# Side-chain swaps in a nanobody against a TfoX N-terminal domain-containing protein

Target, a TfoX N-terminal domain-containing protein: MAYDNFLADRIRLCLKEKHISFEEKKMMGGLCFMVEDKMCVGVVKDNLMARIDPDIYDKALQKKGCREMDFTGRPMKGFVFVEPEGIDLDQDLNYWIQLCLKYNPKAKSSKKKQP

Starting nanobody, numbered sequentially along its chain: ELQLVESGGGLVQAGGSLTVSCAASGDISGIFLMGWSRQAPGKERELVAEITSKGLIDYADTVKGRFTISRDNAKNTLYLQMNSLKPEDTAMYYCAALQAIPGKDLREHWGQGTQVTVSG

Here is the predicted structure of the unmutated complex.
Amino acid sequence: MAYDNFLADRIRLCLKEKHISFEEKKMMGGLCFMVEDKMCVGVVKDNLMARIDPDIYDKALQKKGCREMDFTGRPMKGFVFVEPEGIDLDQDLNYWIQLCLKYNPKAKSSKKKQP
Amino acid sequence: ELQLVESGGGLVQAGGSLTVSCAASGDISGIFLMGWSRQAPGKERELVAEITSKGLIDYADTVKGRFTISRDNAKNTLYLQMNSLKPEDTAMYYCAALQAIPGKDLREHWGQGTQVTVSG
């Protein structure tokens, strides 16, 4: 019961080719790629997990394979799953990773900072 | 804050059935994955079953056909129905959830666990 390591390798390659520094963080059922100490993109089972700008969320949901990340009927704008059909092509995976990277500087870290 | 509380564990004979429950309370918005893990004495914690935000369900091979994960959104409760129990199913069963919170990173939440003991 693990996340798709092949998809994870594709993400690693994409980030390295773009010269993005990242750390990997395992979570239940998934792997998160942390960029500047913030979750940027990840893998949950065989789905891409993407953190994108909330302002483009509704448009992003119209893309092939893109679905809400919502368990309780209370979705969180800016977080989406992308099913394999939406990321089979490397150019499609690159599209989502670029959206995540574009948003990442605006994202807030979960790390607590003390004055 | 999201809280997860498991219940329903107990002692059951091999071949029997048991349902464990996980009540989610507090800020439940943004939960996108929930599941059950278990940890037997002297072993690492292992994922047993999970359900994603899209209702996709996955099971560990060791429990397929015997265990059923389900949810009741009205009660914000996750269930694990365990049938045809075996002594090797003996473990502490933990509920977990992944939550996306606006303006924050993802959060991984765990309950305190409920003990399931299968004698036989």

All structures and outcomes here were predicted by computer, and none was measured in an assay.

Round 1. The swap D105N replaced a CDR3 aspartate that formed a salt bridge with the target's R51, touched its K38, M39 and S110, and hydrogen-bonded to the M39 backbone. With D105N, the binder was predicted to bind about as tightly, and the start remained the running best. Asparagine lost the salt bridge but kept the hydrogen bond, added another to the target's D37 backbone, and lay against its M34 and K38. These contacts may have made up for the missing charge.

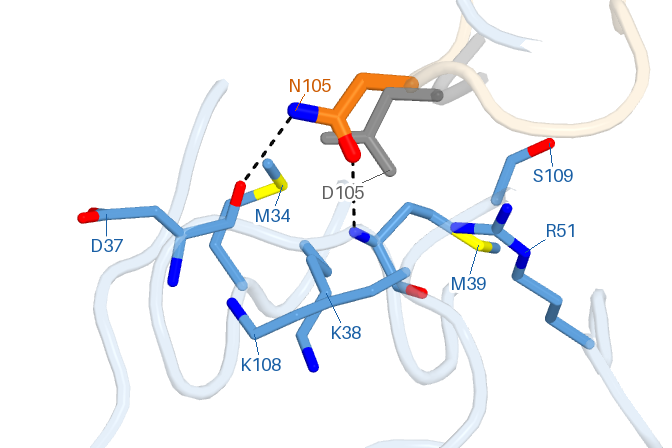
D105N, with the old side chain in gray, the new one in orange, and target residues including D37, M39 and R51 in blue. Throughout, dashed lines are the polar contacts of just the one model drawn; only those that persist from model to model count as bonds in the text.

Round 2. I28T+L106M changed a CDR1 isoleucine resting on the target's R74 and a CDR3 leucine seated among its M27, M39, M49 and F79. What the pair produced was essentially unaltered predicted binding, and it was not kept. Threonine only grazed the target's T72, while methionine met its M27, C32 and M49. A flexible nonpolar chain could apparently stand in for leucine on this hydrophobic patch.

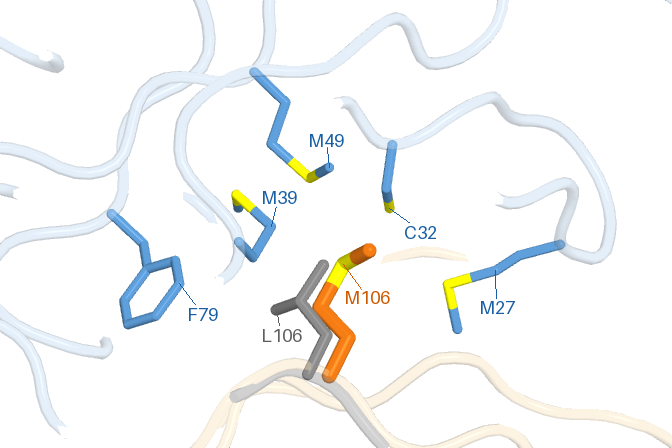
L106M beside the target's M27, C32, M39, M49 and F79.

Round 3. G35F put a ring on a CDR1 glycine that scarcely reached the target's M28. Against the running best, it likely tied on predicted binding and was set aside. Phenylalanine packed against M28, but the binder's L33, A96 and L98 lost their hold on that methionine, suggesting that one hydrophobic contact had simply displaced others.

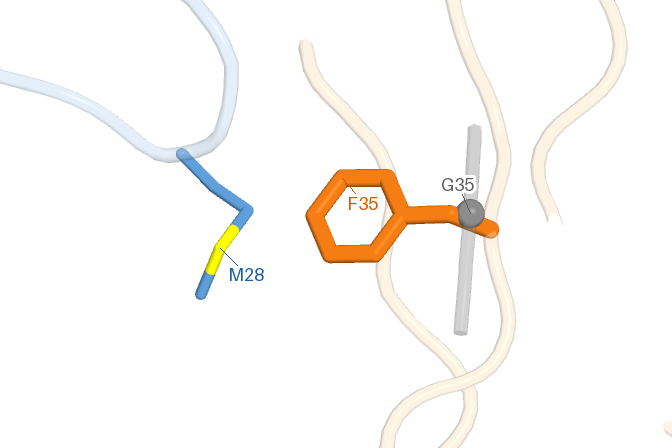
G35F beside the target's M28.

Round 4. S53G removed a CDR2 side chain that touched the target's D70 and F71 and hydrogen-bonded to the D70 backbone. Predicted binding improved, and this variant became the running best. Glycine only brushed those two residues, so the contacts did not explain the gain. Its small size or backbone freedom may have let the loop settle more comfortably.

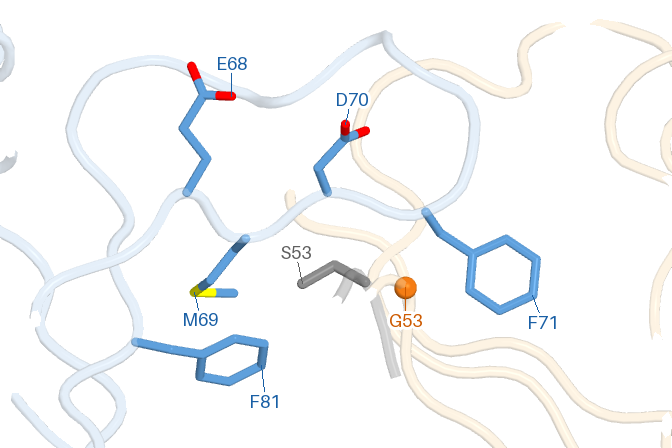
S53G near the target's M69, D70 and F71.

Round 5. G53Y+G103L replaced two glycines, the first just within reach of the target's D70 and F71, the second, in CDR3, skimming its R51 and K108. With these swaps, the binder was predicted to bind far less tightly, and both were dropped. The complex could not be modelled reliably enough to read new contacts. Tyrosine may have crowded the target loop, but its effect could not be separated from that of leucine.

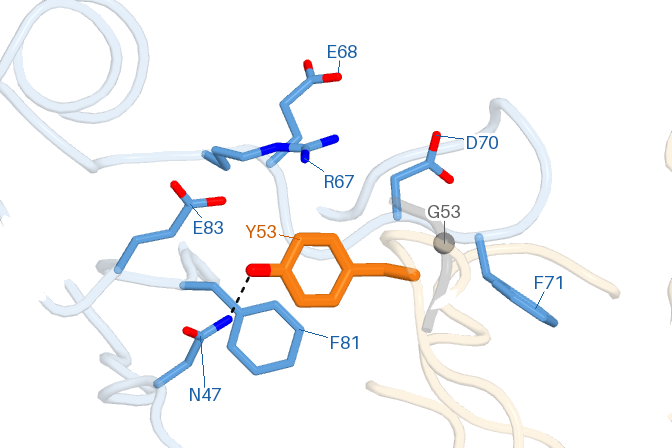
G53Y with the target's E68, D70, F71 and F81.

Round 6. G53V+G103M placed a branched side chain and a flexible one at the same two lightly touching glycines. The result was much weaker predicted binding, and the running best stood. Again the binder's placement was uncertain. Together with the preference for glycine over serine, this suggested little room at binder position 53, although the swap at 103 could also have been responsible.

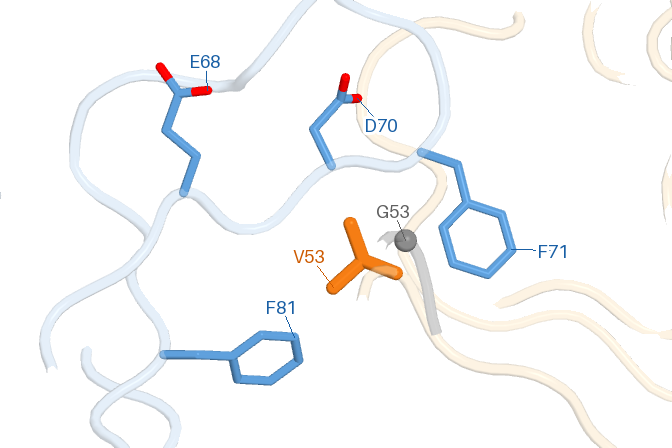
G53V with the target's E68, D70, F71 and F81.

Round 7. G30E+G103Q changed the binder's G103 again, along with a CDR1 glycine whose backbone hydrogen-bonded to that of the target's R74. Against the running best, the pair likely lost heavily on predicted binding and was discarded. No dependable arrangement of the complex emerged. Glutamate might have disturbed a backbone shape that glycine adopts easily, but neither swap was tested alone.

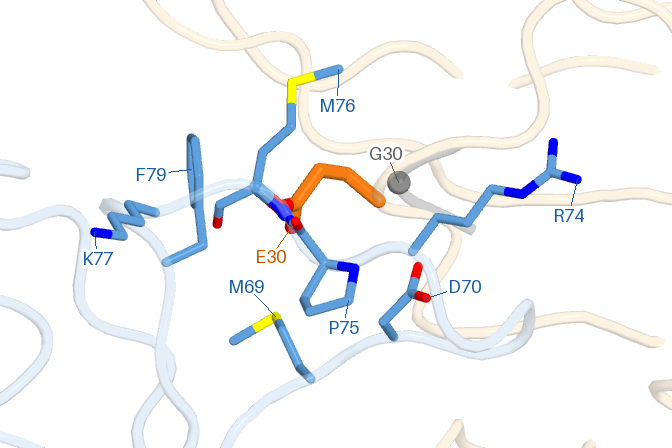
G30E with the target's R74, P75, M76 and K77.

Round 8. M34W+D105W replaced a CDR1 methionine lying against the target's F71 and the aspartate bonded to its M39 backbone. Predicted binding worsened sharply, and neither swap was kept. The model gave no trustworthy placement for the binder. Tryptophan is the largest side chain, and one or both sites plausibly lacked space for it.

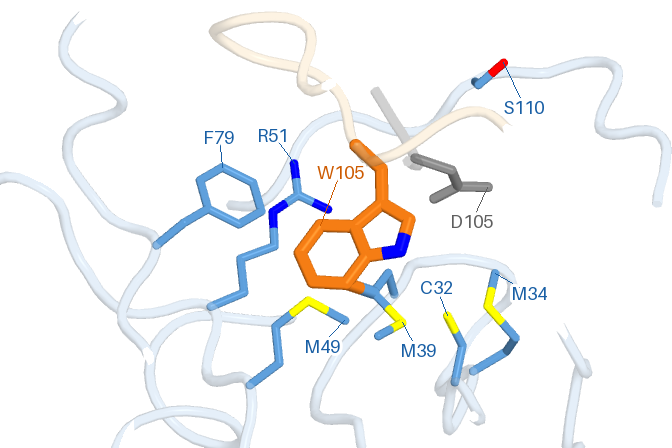
D105W with the target's M34, M39, M49, R51 and F79.

Round 9. F32L+L106I altered a CDR1 ring that lay on the target's M49, M69 and F81, and the leucine then touching its M27, M49 and F79. With this pair, the binder was predicted to bind less tightly, so the running best was unchanged. The new L32 reached only the target's M69, whereas I106 kept its partners and added M39. Elsewhere, the binder's E108 gained the target's M27, and its L98 lost the target's M28. The missing ring was the likelier cause, though it was not isolated.

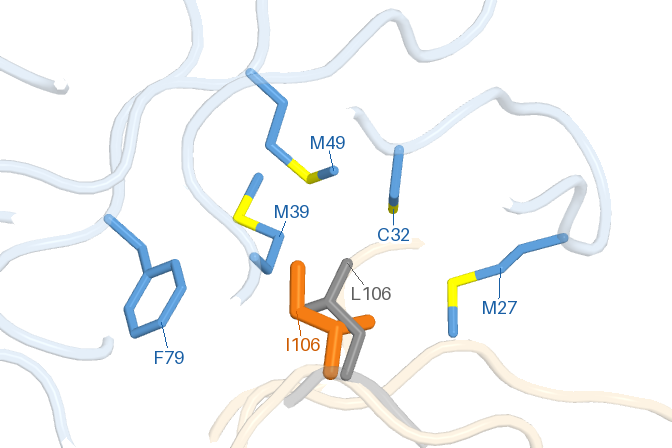
L106I among the target's M27, M39, M49 and F79.

Round 10. F32N alone exchanged that ring, with its contacts to the target's M49, M69 and F81, for a small polar amide. It produced weaker predicted binding and was rejected. Asparagine touched the target's F71 instead, the binder shifted, and its I28 came away from the target's T72 and R74. Phenylalanine therefore seemed both to cover a hydrophobic patch and to hold CDR1 in position.

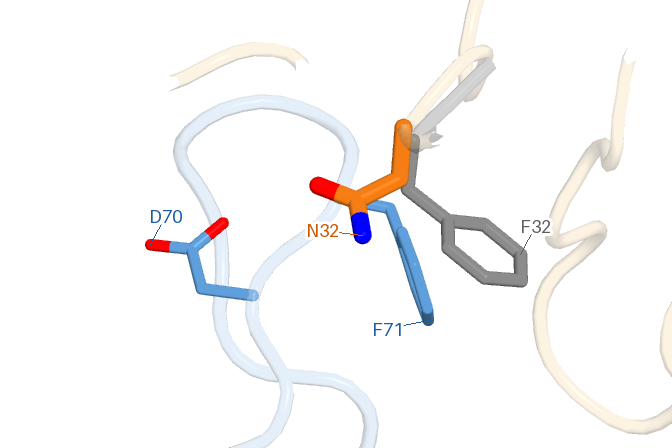
F32N near the target's D70 and F71, with the old binder laid onto the new pose.

Round 11. K104D reversed the charge of a CDR3 lysine in marginal contact with the target's R51, F79 and K108. Against the running best, it likely tied on predicted binding and was not adopted. The new residue hydrogen-bonded through its backbone to the target's R51, and also touched the target's S110 and bonded to its backbone. Such polar contacts may gain little because they replace bonds to water.

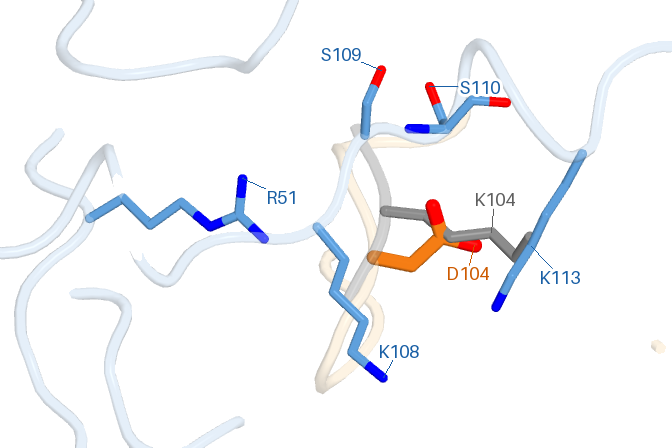
K104D near the target's R51, K108 and S110.

Round 12. K54R+G103D changed a CDR2 lysine lying against the target's like-charged R67, and the glycine near its R51 and K108. Computed binding improved, and both swaps entered the running best. Arginine stayed close to R67 but formed a salt bridge with the target's E83, which may have offset the repulsion. Aspartate only grazed the target's K108, but showed that position 103 could accept a side chain. Either swap could have contributed.

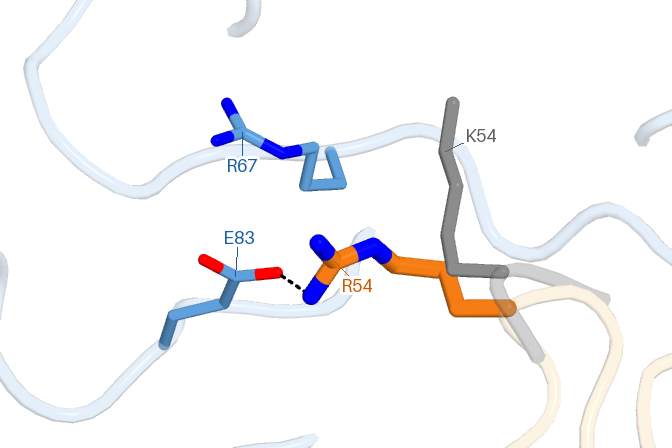
K54R with the target's R67 and E83.

Round 13. F32S+I51Y replaced the ring on the target's M49, M69 and F81, and a CDR2 isoleucine against its F71. With these swaps, the binder was expected to bind far less tightly, and they were dropped. Serine still reached M69 and F81 but not M49, and tyrosine stayed on F71. The binder's L47 and L98 lost the target's M28, although CDR3 gained contacts elsewhere. Serine probably covered the hydrophobic patch poorly, and the bulkier tyrosine may have added strain.

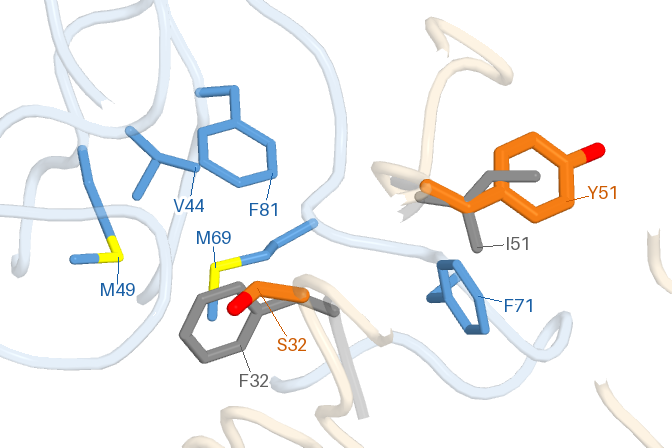
F32S+I51Y with the target's M49, M69, F71 and F81.

Round 14. E50L+T52I made two CDR2 residues nonpolar. The glutamate had formed a salt bridge with the target's K45 and a hydrogen bond to its G29 backbone, while the threonine had hardly reached its K45 and F71. The pair produced tighter predicted binding and became the running best. Leucine met the target's M1 and M28, and isoleucine fitted against its V44, K45 and F81. The binder's R54 moved from the target's R67 and E83 to its D70, forming a salt bridge and a backbone hydrogen bond. Broader hydrophobic packing and this rearrangement probably outweighed the lost polar bonds, though neither swap could be credited alone.

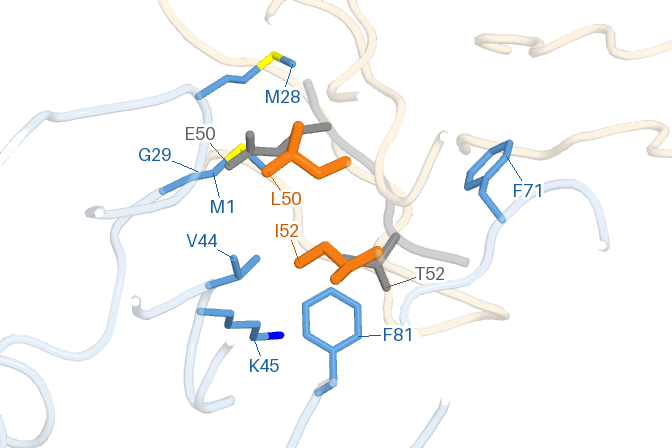
E50L+T52I with the target's M1, M28, V44, K45 and F81.

Round 15. I28L+D103G changed an isoleucine that touched the target's T72 and R74, and removed the aspartate now resting on its K108. Against the running best, the pair likely tied on predicted binding and was not kept. Leucine retained a backbone hydrogen bond to T72 but lost the packing, and glycine merely skimmed the target's R51 and K108. Neither original side chain seemed essential.

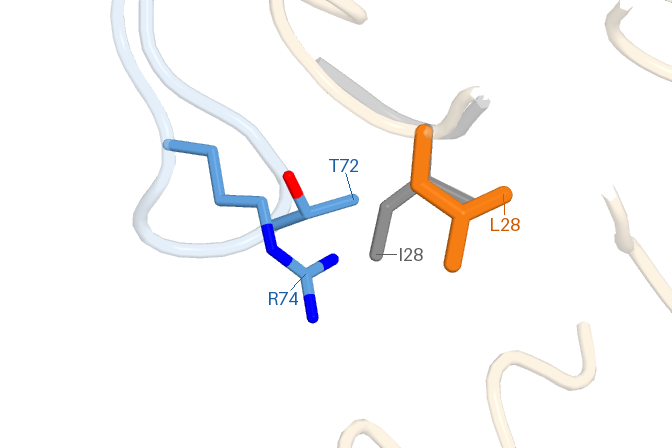
I28L beside the target's T72 and R74.

Round 16. K104F put an aromatic ring in place of the lysine, now at the fringe of the target's R51, F79 and K113. Predicted binding held, and the lysine stayed. Phenylalanine leaned on the target's S110, in a polar, lysine-rich tail that probably offered little hydrophobic surface to bury.

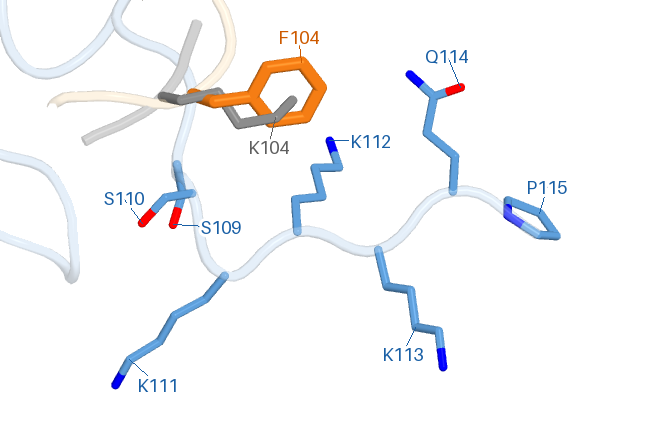
K104F beside the target's S109 through P115.

Round 17. I28L was made alone, at the isoleucine touching the target's T72 and R74. With this swap, the binder was predicted to bind about as tightly, and the running best stood. Leucine again kept the backbone bond without the packing, while the binder's E108 gained contact with the target's M28. Comparison with round 15 implied that the binder's D103 added little in this setting, pointing tentatively to K54R as the useful swap in round 12.

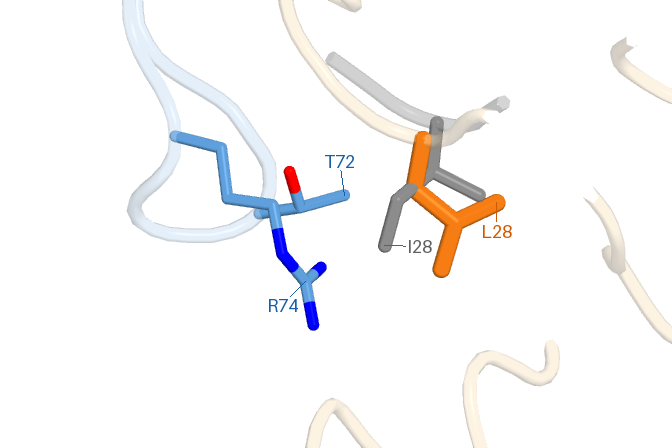
The single swap I28L with the target's T72 and R74.

Round 18. F32L+L106F removed the ring facing the target's M49, M69 and F81 and introduced one at the leucine among its M27, M39, M49 and F79. This exchange produced much weaker predicted binding and was rejected. The binder's L32 again reached only the target's M69, while F106 kept the same partners. The binder also lost the salt bridge from its D58 to the target's K45, and the contact from its W110 to the target's M28. The loss exceeded that in round 9, hinting that phenylalanine was too bulky at 106, although the running best had changed in between.

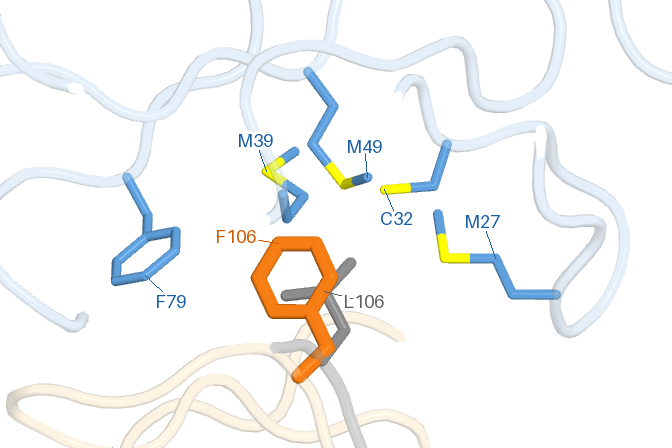
L106F among the target's M27, M39, M49 and F79.

Round 19. K104L gave an aliphatic side chain to the position loosely bordering the target's R51, F79 and K113. Against the running best, it likely tied on predicted binding and was left out. Leucine touched the target's S110, and the binder's D58 lost its salt bridge without evident cost. Since acidic, aromatic and aliphatic swaps had all tied with lysine, this side chain probably mattered little.

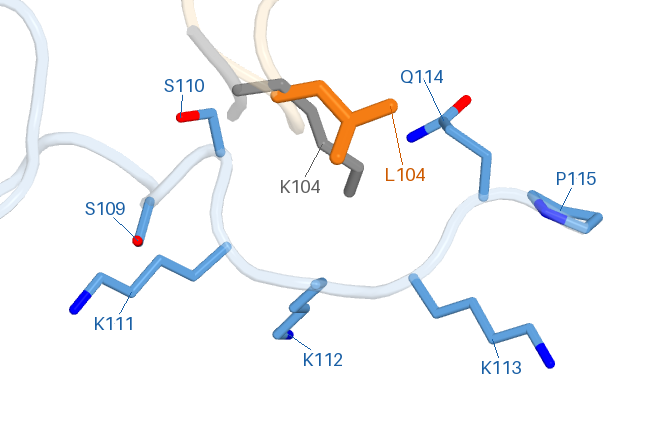
K104L beside the target's S109 through P115.

The best design overall came from round 14. It carried E50L+T52I+S53G+K54R+G103D and was predicted to bind far more tightly than the start.

Final nanobody: ELQLVESGGGLVQAGGSLTVSCAASGDISGIFLMGWSRQAPGKERELVALIIGRGLIDYADTVKGRFTISRDNAKNTLYLQMNSLKPEDTAMYYCAALQAIPDKDLREHWGQGTQVTVSG

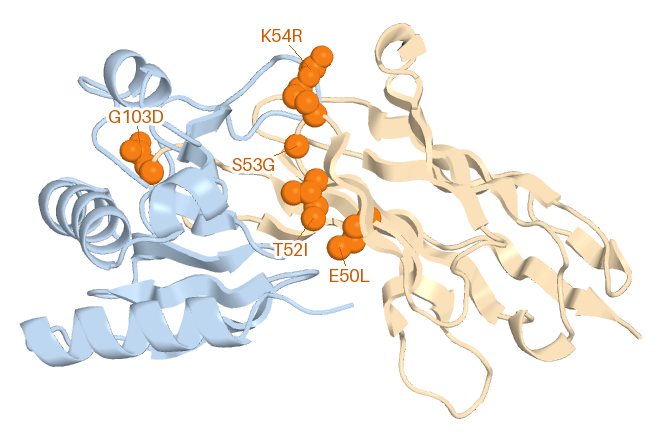
The final complex, with the target in pale blue, the binder in pale orange, and side chains that differ from the start as orange spheres.

For this target, the predictions favored a binder that covered its methionines and phenylalanines with nonpolar side chains of fitting size. The clearest preference was for the binder's aromatic F32 over the target's M49, M69 and F81, since every variant that replaced it fared worse. Binder position 106 suited leucine or methionine against the target's M27 and M49. In CDR2, the predictions favored L50 and I52 together, glycine at 53, and probably arginine at 54 within reach of an acidic target residue. The final model also gripped the target's loop from D70 to R74, through backbone hydrogen bonds from the binder's G30, I31 and R54, with its I31, M34, I51 and R71 gathered around the target's F71.

Binder positions 28 and 104 tolerated the swaps tried, 103 accepted glycine or aspartate, and 105 accepted aspartate or asparagine. The predictions argued against smaller or polar residues at 32. On the less certain evidence of paired swaps, they also disfavored bulky residues at 53, glutamate at 30, tyrosine at 51, tryptophan at 34 or 105, phenylalanine at 106, and leucine, methionine or glutamine at 103.